# Nanobody design against TsaE: side chains at the interface

The site considered here, on the tRNA threonylcarbamoyladenosine biosynthesis protein TsaE from a Thermoleophilia bacterium, mixes two kinds of chemistry. Small nonpolar residues on strands and loops lie beside arginines and an aspartate, so a binder must cover a greasy surface while accommodating the charges around it.

The target sequence: MDAAHGSMTLRTLDETAMLGRALAEVLARGDLVLLRGEVGAGKTTLVRAVARGLGIADPIVSPTYLLAQRYQGRHPLLHIDAYRLSGADDEELGLLLDDAPDAVTMVEWPDALSAGLPPAQMAITIEILDSRERLLRFTSRPSRLTDLERHLGDLRDRYVHAAAERGGDT

The starting design, a 116-residue nanobody: QVQLQESGGGLVQPGGSLRLSCAASGDVPSIYEIGWYRQSPGKQRELVATITSSGRKKHVYSVKGRFTISRENAKNAWYLQMNSLKPEDTGVYYCHATDELGYQSWGQGTQVTVSS

Predicted structure:
Amino acid sequence: MDAAHGSMTLRTLDETAMLGRALAEVLARGDLVLLRGEVGAGKTTLVRAVARGLGIADPIVSPTYLLAQRYQGRHPLLHIDAYRLSGADDEELGLLLDDAPDAVTMVEWPDALSAGLPPAQMAITIEILDSRERLLRFTSRPSRLTDLERHLGDLRDRYVHAAAERGGDT
Amino acid sequence: QVQLQESGGGLVQPGGSLRLSCAASGDVPSIYEIGWYRQSPGKQRELVATITSSGRKKHVYSVKGRFTISRENAKNAWYLQMNSLKPEDTGVYYCHATDELGYQSWGQGTQVTVSS
Repeated sequence: MDAAHGSMTLRTLDETAMLGRALAEVLARGDLVLLRGEVGAGKTTLVRAVARGLGIADPIVSPTYLLAQRYQGRHPLLHIDAYRLSGADDEELGLLLDDAPDAVTMVEWPDALSAGLPPAQMAITIEILDSRERLLRFTSRPSRLTDLERHLGDLRDRYVHAAAERGGDT
Repeated sequence: QVQLQESGGGLVQPGGSLRLSCAASGDVPSIYEIGWYRQSPGKQRELVATITSSGRKKHVYSVKGRFTISRENAKNAWYLQMNSLKPEDTGVYYCHATDELGYQSWGQGTQVTVSS
């Protein structure tokens, strides 16, 4: 199965909320979602938007000190922030992921994990374009991106299936 | 799926240089990290260097200053420039890719032999 790719820009918190609701419709229990982006790119804001789409009313805050937080919703949400997980061993990671089969799991800063994660259903990279605008890039395998597009409503006009191109300048 | 093919190995004298190439095909935009690994006879495969899609490079201590990993943006190709080669650098060199979702791919390897 080949991965699918997509991209879109977001400019406002209302647009992030719309995306979050759409993601909540296409994600299922057992799905692992990786969130990448610099500090301030909007990773936790996107987690909050998905949580609202899952019917979670709890405040969503960064779990950095606790490494993980679990919330109850239409699907349970497991929110992991690996920013400070440097040096975690396999046992610690196993404990964090123990509930992952029964939840939608969203991981911020996934590259900090030394033990590695199992392959994910979806990865989302958030690039800061300016003070308000973000470019989001999606990779999904098997693809959920056609289903995501169907749920985007007015955002659909900004959604683009990305051509198979190399990454940026690095 | 990403497919990887290494090239550029060969026989070289101590102190010499080689440039290994890794060509990628398939779902290349999904590649998050490329690494070079090597395996000497009777030993386990070991990391040599990595480069991420953002351009962050890492080299293991034994090759720092002698080897340089790089990427050529226009060609979907990655390189390992190997200078000041030593007999202990002898082995099969493998290109390795990790995609954005965590799936891994390996090339078939290219032999590097450093000998008088």

All structures and binding outcomes here come from a predictive model, not from measurement. Numbering is sequential along each chain and follows no antibody scheme. Every mutation is in the binder.

At the start, the binder's CDR3 makes most of the contacts. L101 lies against target A120, M122, A123, T139 and R141, and forms a backbone-to-backbone hydrogen bond with A120. Binder E100 hydrogen-bonds to target T139 and, through its backbone, to R36, while binder Y103 rests on target P119 and R141. In CDR1, Y32 contacts target R36 and D111 and hydrogen-bonds to the latter.

## The rim of the interface and the CDR3 loop

The mutant with D27P and S54Y is predicted to be a weaker binder than the starting design. Binder D27 only grazes target A3 and H5, and S54 in CDR2 has no lasting contact, yet the mutant cannot be placed reliably on the target. Proline might constrain CDR1 awkwardly, but the contacts do not explain the result.

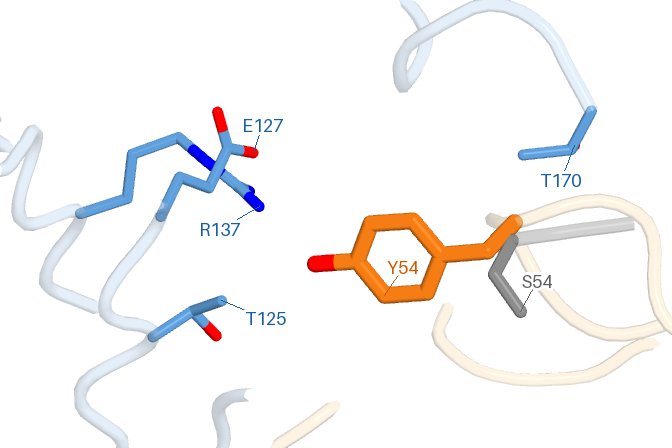
S54Y laid onto the earlier pose near target T125, E127 and R137, with the old side chain gray, the new one orange and target residues blue. The close-ups each come from a single predicted structure, whose polar contacts are dashed; only those that persist from model to model count as bonds in the text.

With P29T and Y103G, the modelled interface deteriorates. Binder P29 has no steady partner, whereas Y103 covers target P119 and R141. Glycine removes that cover, offers nothing in exchange and loosens the backbone, which may be why the binding mode becomes uncertain. Losing the proline could also contribute.

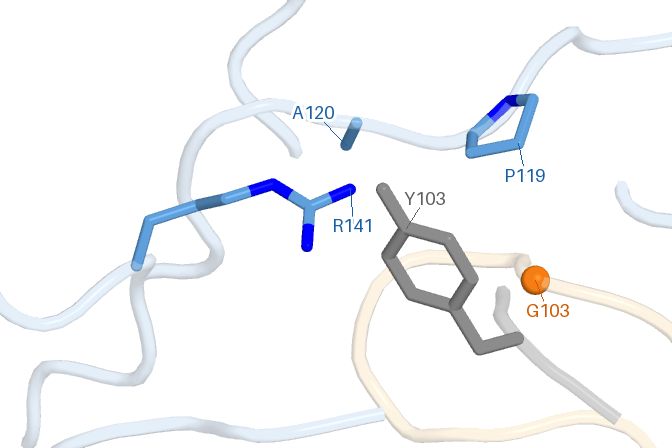
Y103G with target P119, A120 and R141.

L101E together with Y103F is predicted to be deleterious. Phenylalanine keeps the ring that meets target P119 and R141, dropping only the hydroxyl. Glutamate is more drastic, bringing a charge to where leucine meets target A120, M122 and A123. No dependable pose emerges, and the cost of burying a carboxylate is the likelier cause.

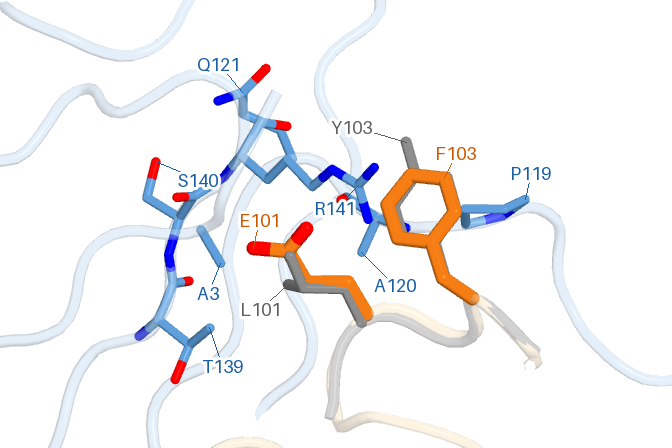
L101E and Y103F laid onto the earlier pose, near target P119, A120, T139 and R141.

The S30T, D99K mutant is inferior by the score. Binder S30 brushes target H5 and D99 brushes target R141, but the mutant has no well-defined placement. Threonine is a modest change, while lysine reverses the charge beside an arginine, so repulsion is a plausible explanation.

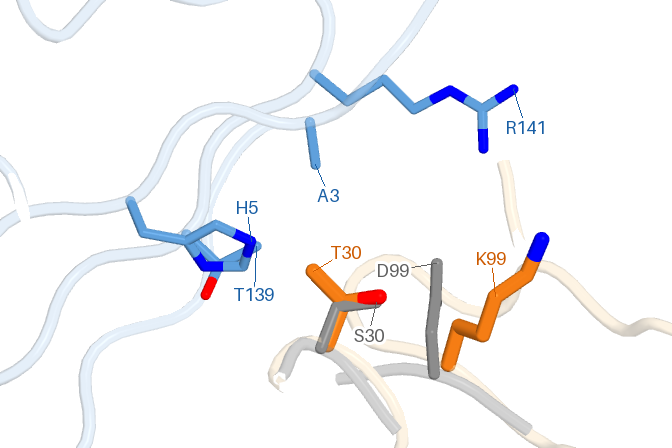
D99K and S30T laid onto the earlier pose, near target H5 and R141.

Combining D27V with L101M gives an expected weaker binder, whose orientation on the target is unresolved. Valine replaces an aspartate that hardly reaches target A3 and H5. Methionine stays nonpolar but is longer and more flexible than leucine. If it is responsible, the patch around target M122 and A123 selects for shape as well as hydrophobicity.

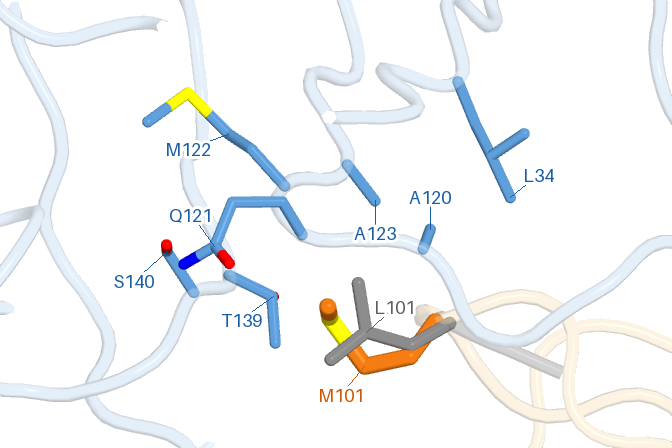
L101M with target L34, A120, M122, A123 and T139.

## The contacts at target D111 and A120

Y32F paired with G55N is inferior by the score. Phenylalanine could still lie against target R36 and D111, but it lacks the hydroxyl with which tyrosine can hydrogen-bond to the aspartate. That loss may be why the model no longer settles on a pose. Binder G55 has no stable target contact, though replacing a glycine can strain a turn.

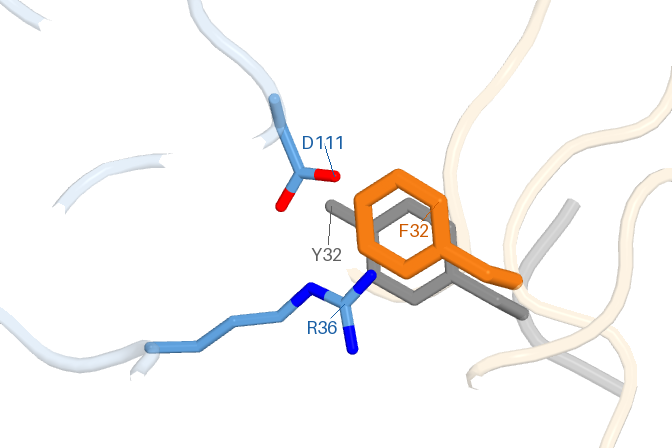
Y32F beside target R36 and D111.

The modelled interface also deteriorates with S54R and L101E, leaving no trustworthy complex. The arginine replaces a serine that does not engage the target, and the glutamate again displaces leucine from target A120, M122 and A123. Seeing this with a different partner mutation strengthens the suspicion that the patch rejects a charge, even with target R141 nearby.

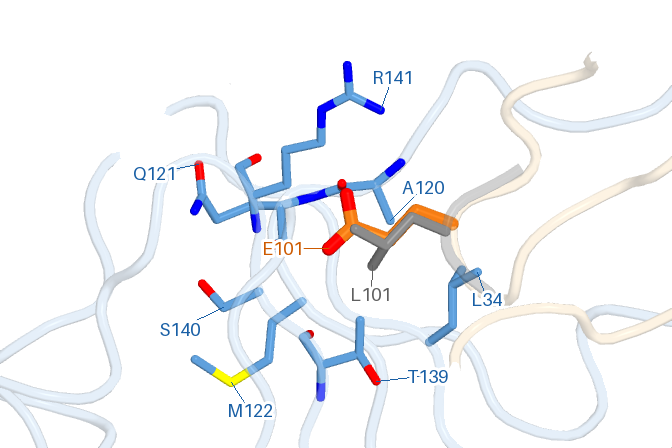
L101E laid onto the earlier pose, among target A120, M122, T139 and R141.

D99Q and L101W are jointly predicted to be deleterious. Glutamine removes a negative charge that sits at the fringe of target R141. Tryptophan puts a large, rigid ring system where leucine fits between target A120, A123 and T139. The mutant's position is uncertain, perhaps because the ring is too bulky. None of the mutants to this point is kept.

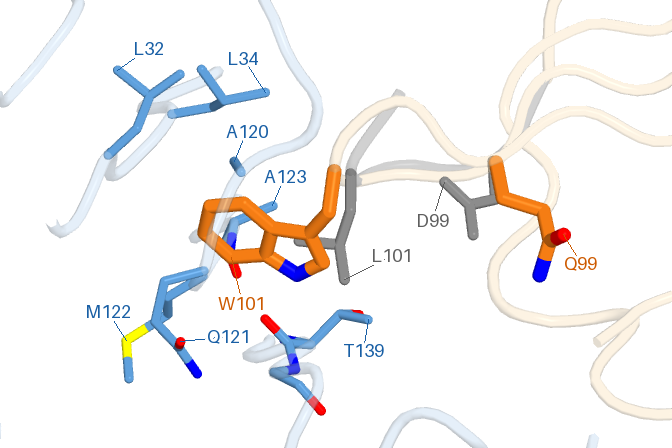
L101W and D99Q laid onto the earlier pose, near target L34, A120, M122 and T139.

## The target loop from A115 to P119, and R141

The mutant carrying S30D and G102A is expected to be a stronger binder than the starting design. Position 30 gives up its faint contact with target H5. Binder G102 only skims target P119, whereas alanine lightly touches L34, L117, P118 and P119. The pose shifts: binder H96 and Q104 now rest against target A115, and Q104 hydrogen-bonds to its backbone. The added methyl may steady CDR3 in this arrangement, although the two mutations are not tested apart. Both are carried forward in the best design so far.

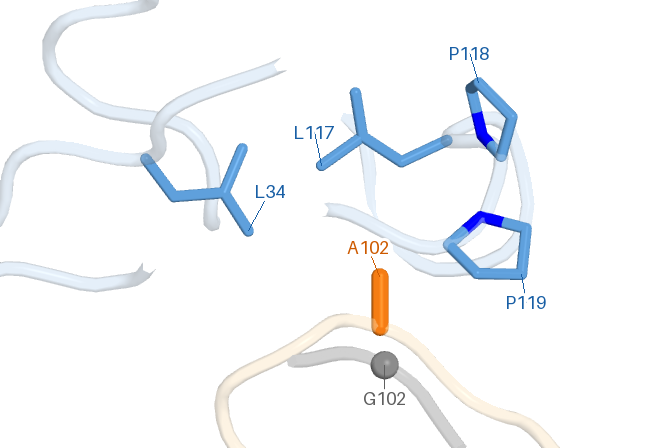
G102A with target L34, L117, P118 and P119.

Adding P29D and Y103D is predicted to be beneficial. Binder P29 has only a glancing contact with target E165, and D29 has no steady one. In the shifted pose, Y103 lies against target M1 and P119, and its replacement by aspartate creates a salt bridge with target R141. Binder E100 also gains packing against target T139, and L101 against S140. The ring is evidently dispensable here, plausibly because a charge pair compensates for it. This mutant becomes the best design so far.

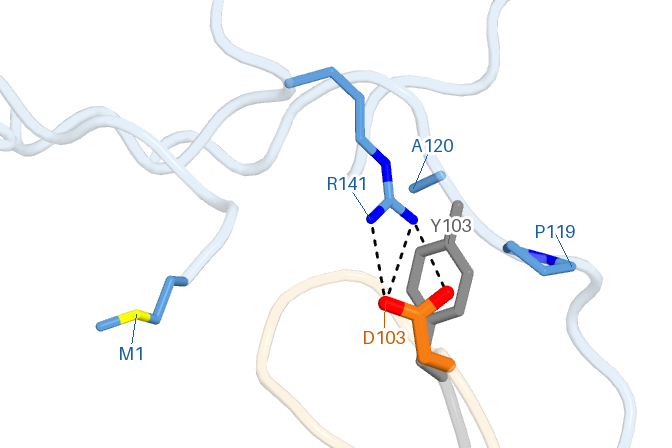
Y103D with target M1, P119, A120 and R141.

## The target strands and the surface around D111

With E100F and L101G, the modelled interface deteriorates sharply against the best design so far. Phenylalanine cannot reproduce glutamate's side-chain hydrogen bond to target T139, and glycine vacates the surface that leucine covers from target A120 to R141. No credible pose remains, consistent with the loss of two neighbouring anchors.

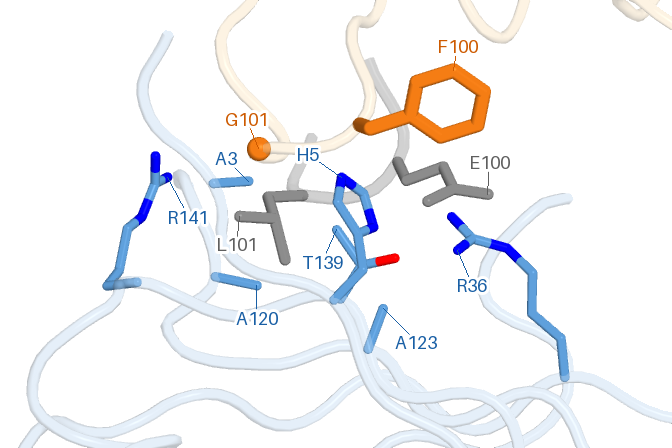
L101G and E100F laid onto the earlier pose, near target R36, A120, T139 and R141.

Y32L with the reversion D103Y is far inferior by the score. Leucine scarcely reaches target R36 and D111, and the hydrogen bond to D111 is gone. The restored tyrosine contacts target P119 and hydrogen-bonds to R141, but cannot form a salt bridge. Packing is also lost between binder Y37 and target A115, binder E100 and target T139, and binder L101 and target R141. Both mutations weaken a polar interaction, so either could drive the decline.

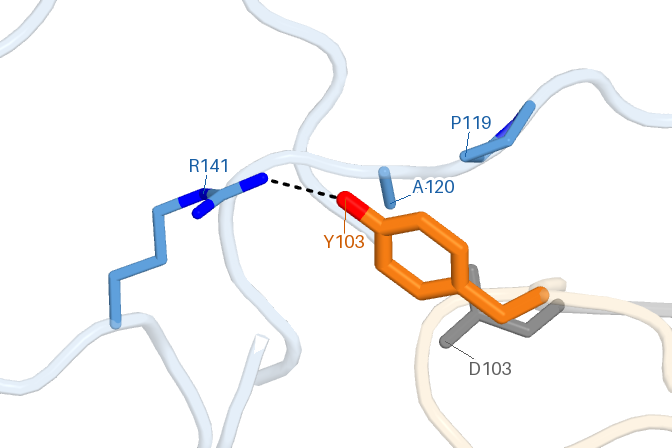
D103Y with target P119, A120 and R141.

The H96R, L101E mutant is expected to be a much weaker binder, and the model finds no convincing arrangement for it. Arginine replaces the histidine lying on target A115, and glutamate replaces the leucine on the patch around target M122. Each brings a full charge to a largely nonpolar contact, where shedding water is probably costly.

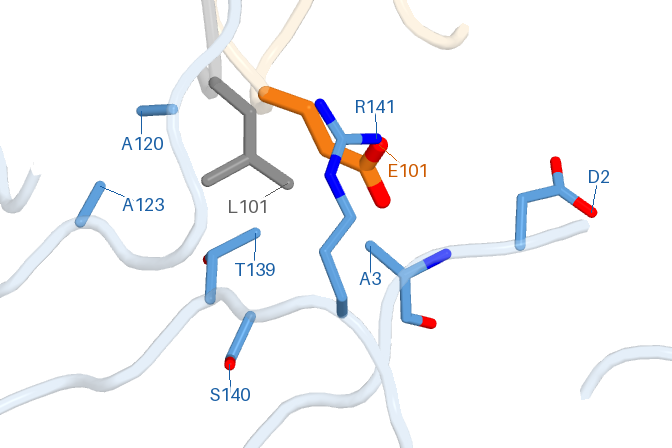
L101E laid onto the earlier pose, near target A120, A123, T139 and R141.

Y32L and L101R together are predicted to be strongly deleterious. Position 32 loses the ring and hydroxyl that engage target R36 and D111, while position 101 gains a long, positive side chain next to target R141. The pose becomes indeterminate. Arginine seems no better suited to this patch than glutamate, though Y32L may account for part of the drop.

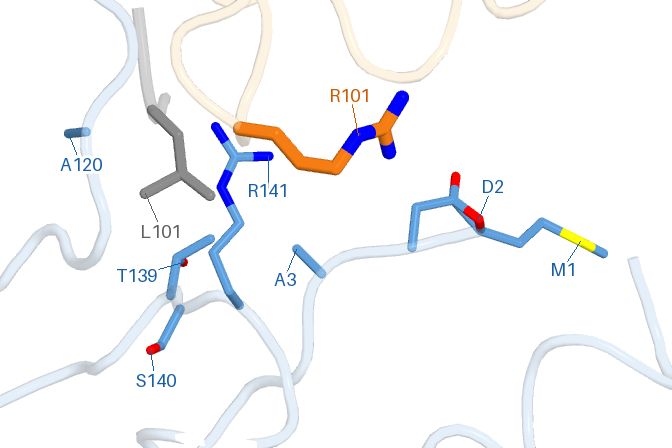
L101R laid onto the earlier pose, near target A120, T139, S140 and R141.

The pair Y32F and E100Q is far inferior by the score. Phenylalanine still lies against target R36 and D111 but makes no hydrogen bond. Glutamine keeps all of glutamate's contacts with target R36 and T139, while binder Y37 loses its packing against target A115. The visible changes are small for so large an effect. The missing hydroxyl may matter, as may the loss of negative charge near the target's arginines.

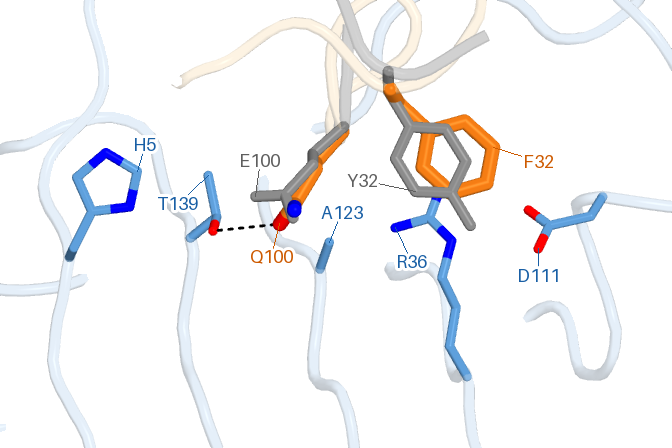
E100Q and Y32F with target R36, D111 and T139.

E100G with L101G gives an expected much weaker binder. The side chains that meet target T139 and the patch around A120 both disappear, and the mutant has no reliable pose. Glycines could in principle keep the backbone hydrogen bonds to target R36 and A120, but the loop probably needs side chains to hold it there.

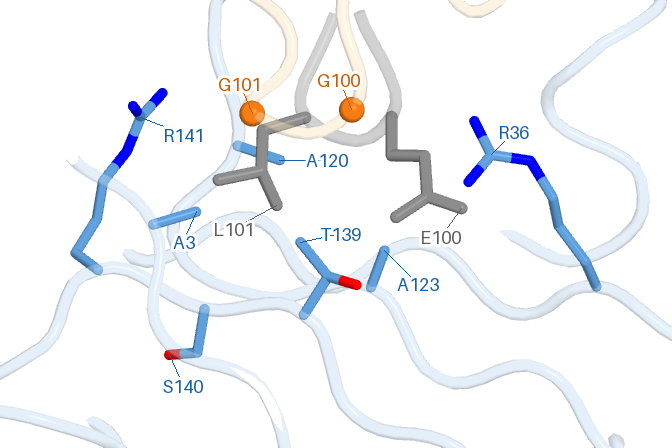
L101G and E100G laid onto the earlier pose, near target R36, A120, A123 and T139.

With E33M and D99T, the modelled interface improves greatly. Binder E33 hydrogen-bonds to target S114, but also holds its negative charge close to target D111. Methionine removes that like-charge pairing and lies against S114 instead. Position 99 has no steady target contact as either aspartate or threonine. Relief of repulsion is the most direct reading, although an indirect contribution from D99T cannot be excluded. Both mutations are kept.

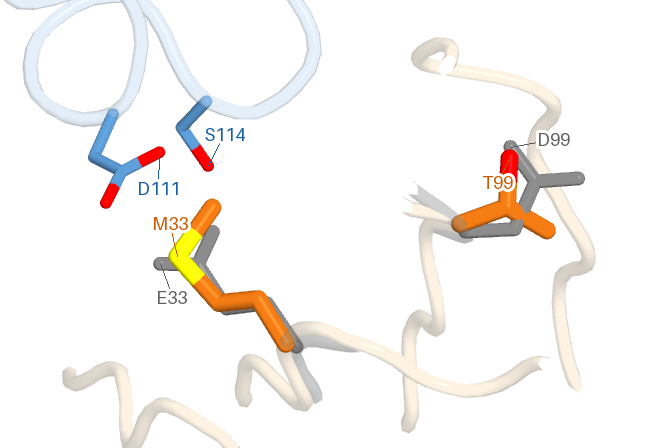
E33M and D99T, with target D111 and S114.

## The whole interface

The best design overall carries P29D, S30D, E33M, D99T, G102A and Y103D. It is predicted to bind far better than the starting design, and its interface is modelled with confidence.

Its sequence: QVQLQESGGGLVQPGGSLRLSCAASGDVDDIYMIGWYRQSPGKQRELVATITSSGRKKHVYSVKGRFTISRENAKNAWYLQMNSLKPEDTGVYYCHATTELADQSWGQGTQVTVSS

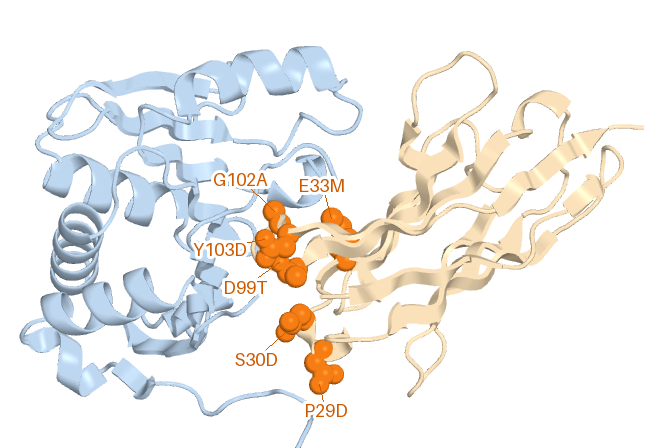
The final complex, with the target pale blue, the binder pale orange and side chains that differ from the start as orange spheres.

The predictions favor an interface centred on binder L101, with its side chain on the nonpolar patch at target A120, M122 and A123 and its backbone bonded to A120. Every mutant replacing it with a charged, larger, more flexible or absent side chain scores worse, though always alongside a second mutation.

Around this leucine, they favor glutamate at binder position 100 for target T139, a small alanine at 102, and aspartate at 103 to pair with target R141. At position 32 they favor tyrosine, which hydrogen-bonds to both target R36 and D111 in the final model, and at 33 an uncharged side chain against target S114. Binder Y37, H96, Q104 and W106 gather around target A115, and K58 hydrogen-bonds to target S86. Positions 29, 30 and 99 make no steady contact, so their preferences are less clear.

The predictions argue against charge on the nonpolar patches, stripping CDR3 side chains back to glycine, removing the hydroxyl of binder Y32, and placing an acidic side chain beside target D111.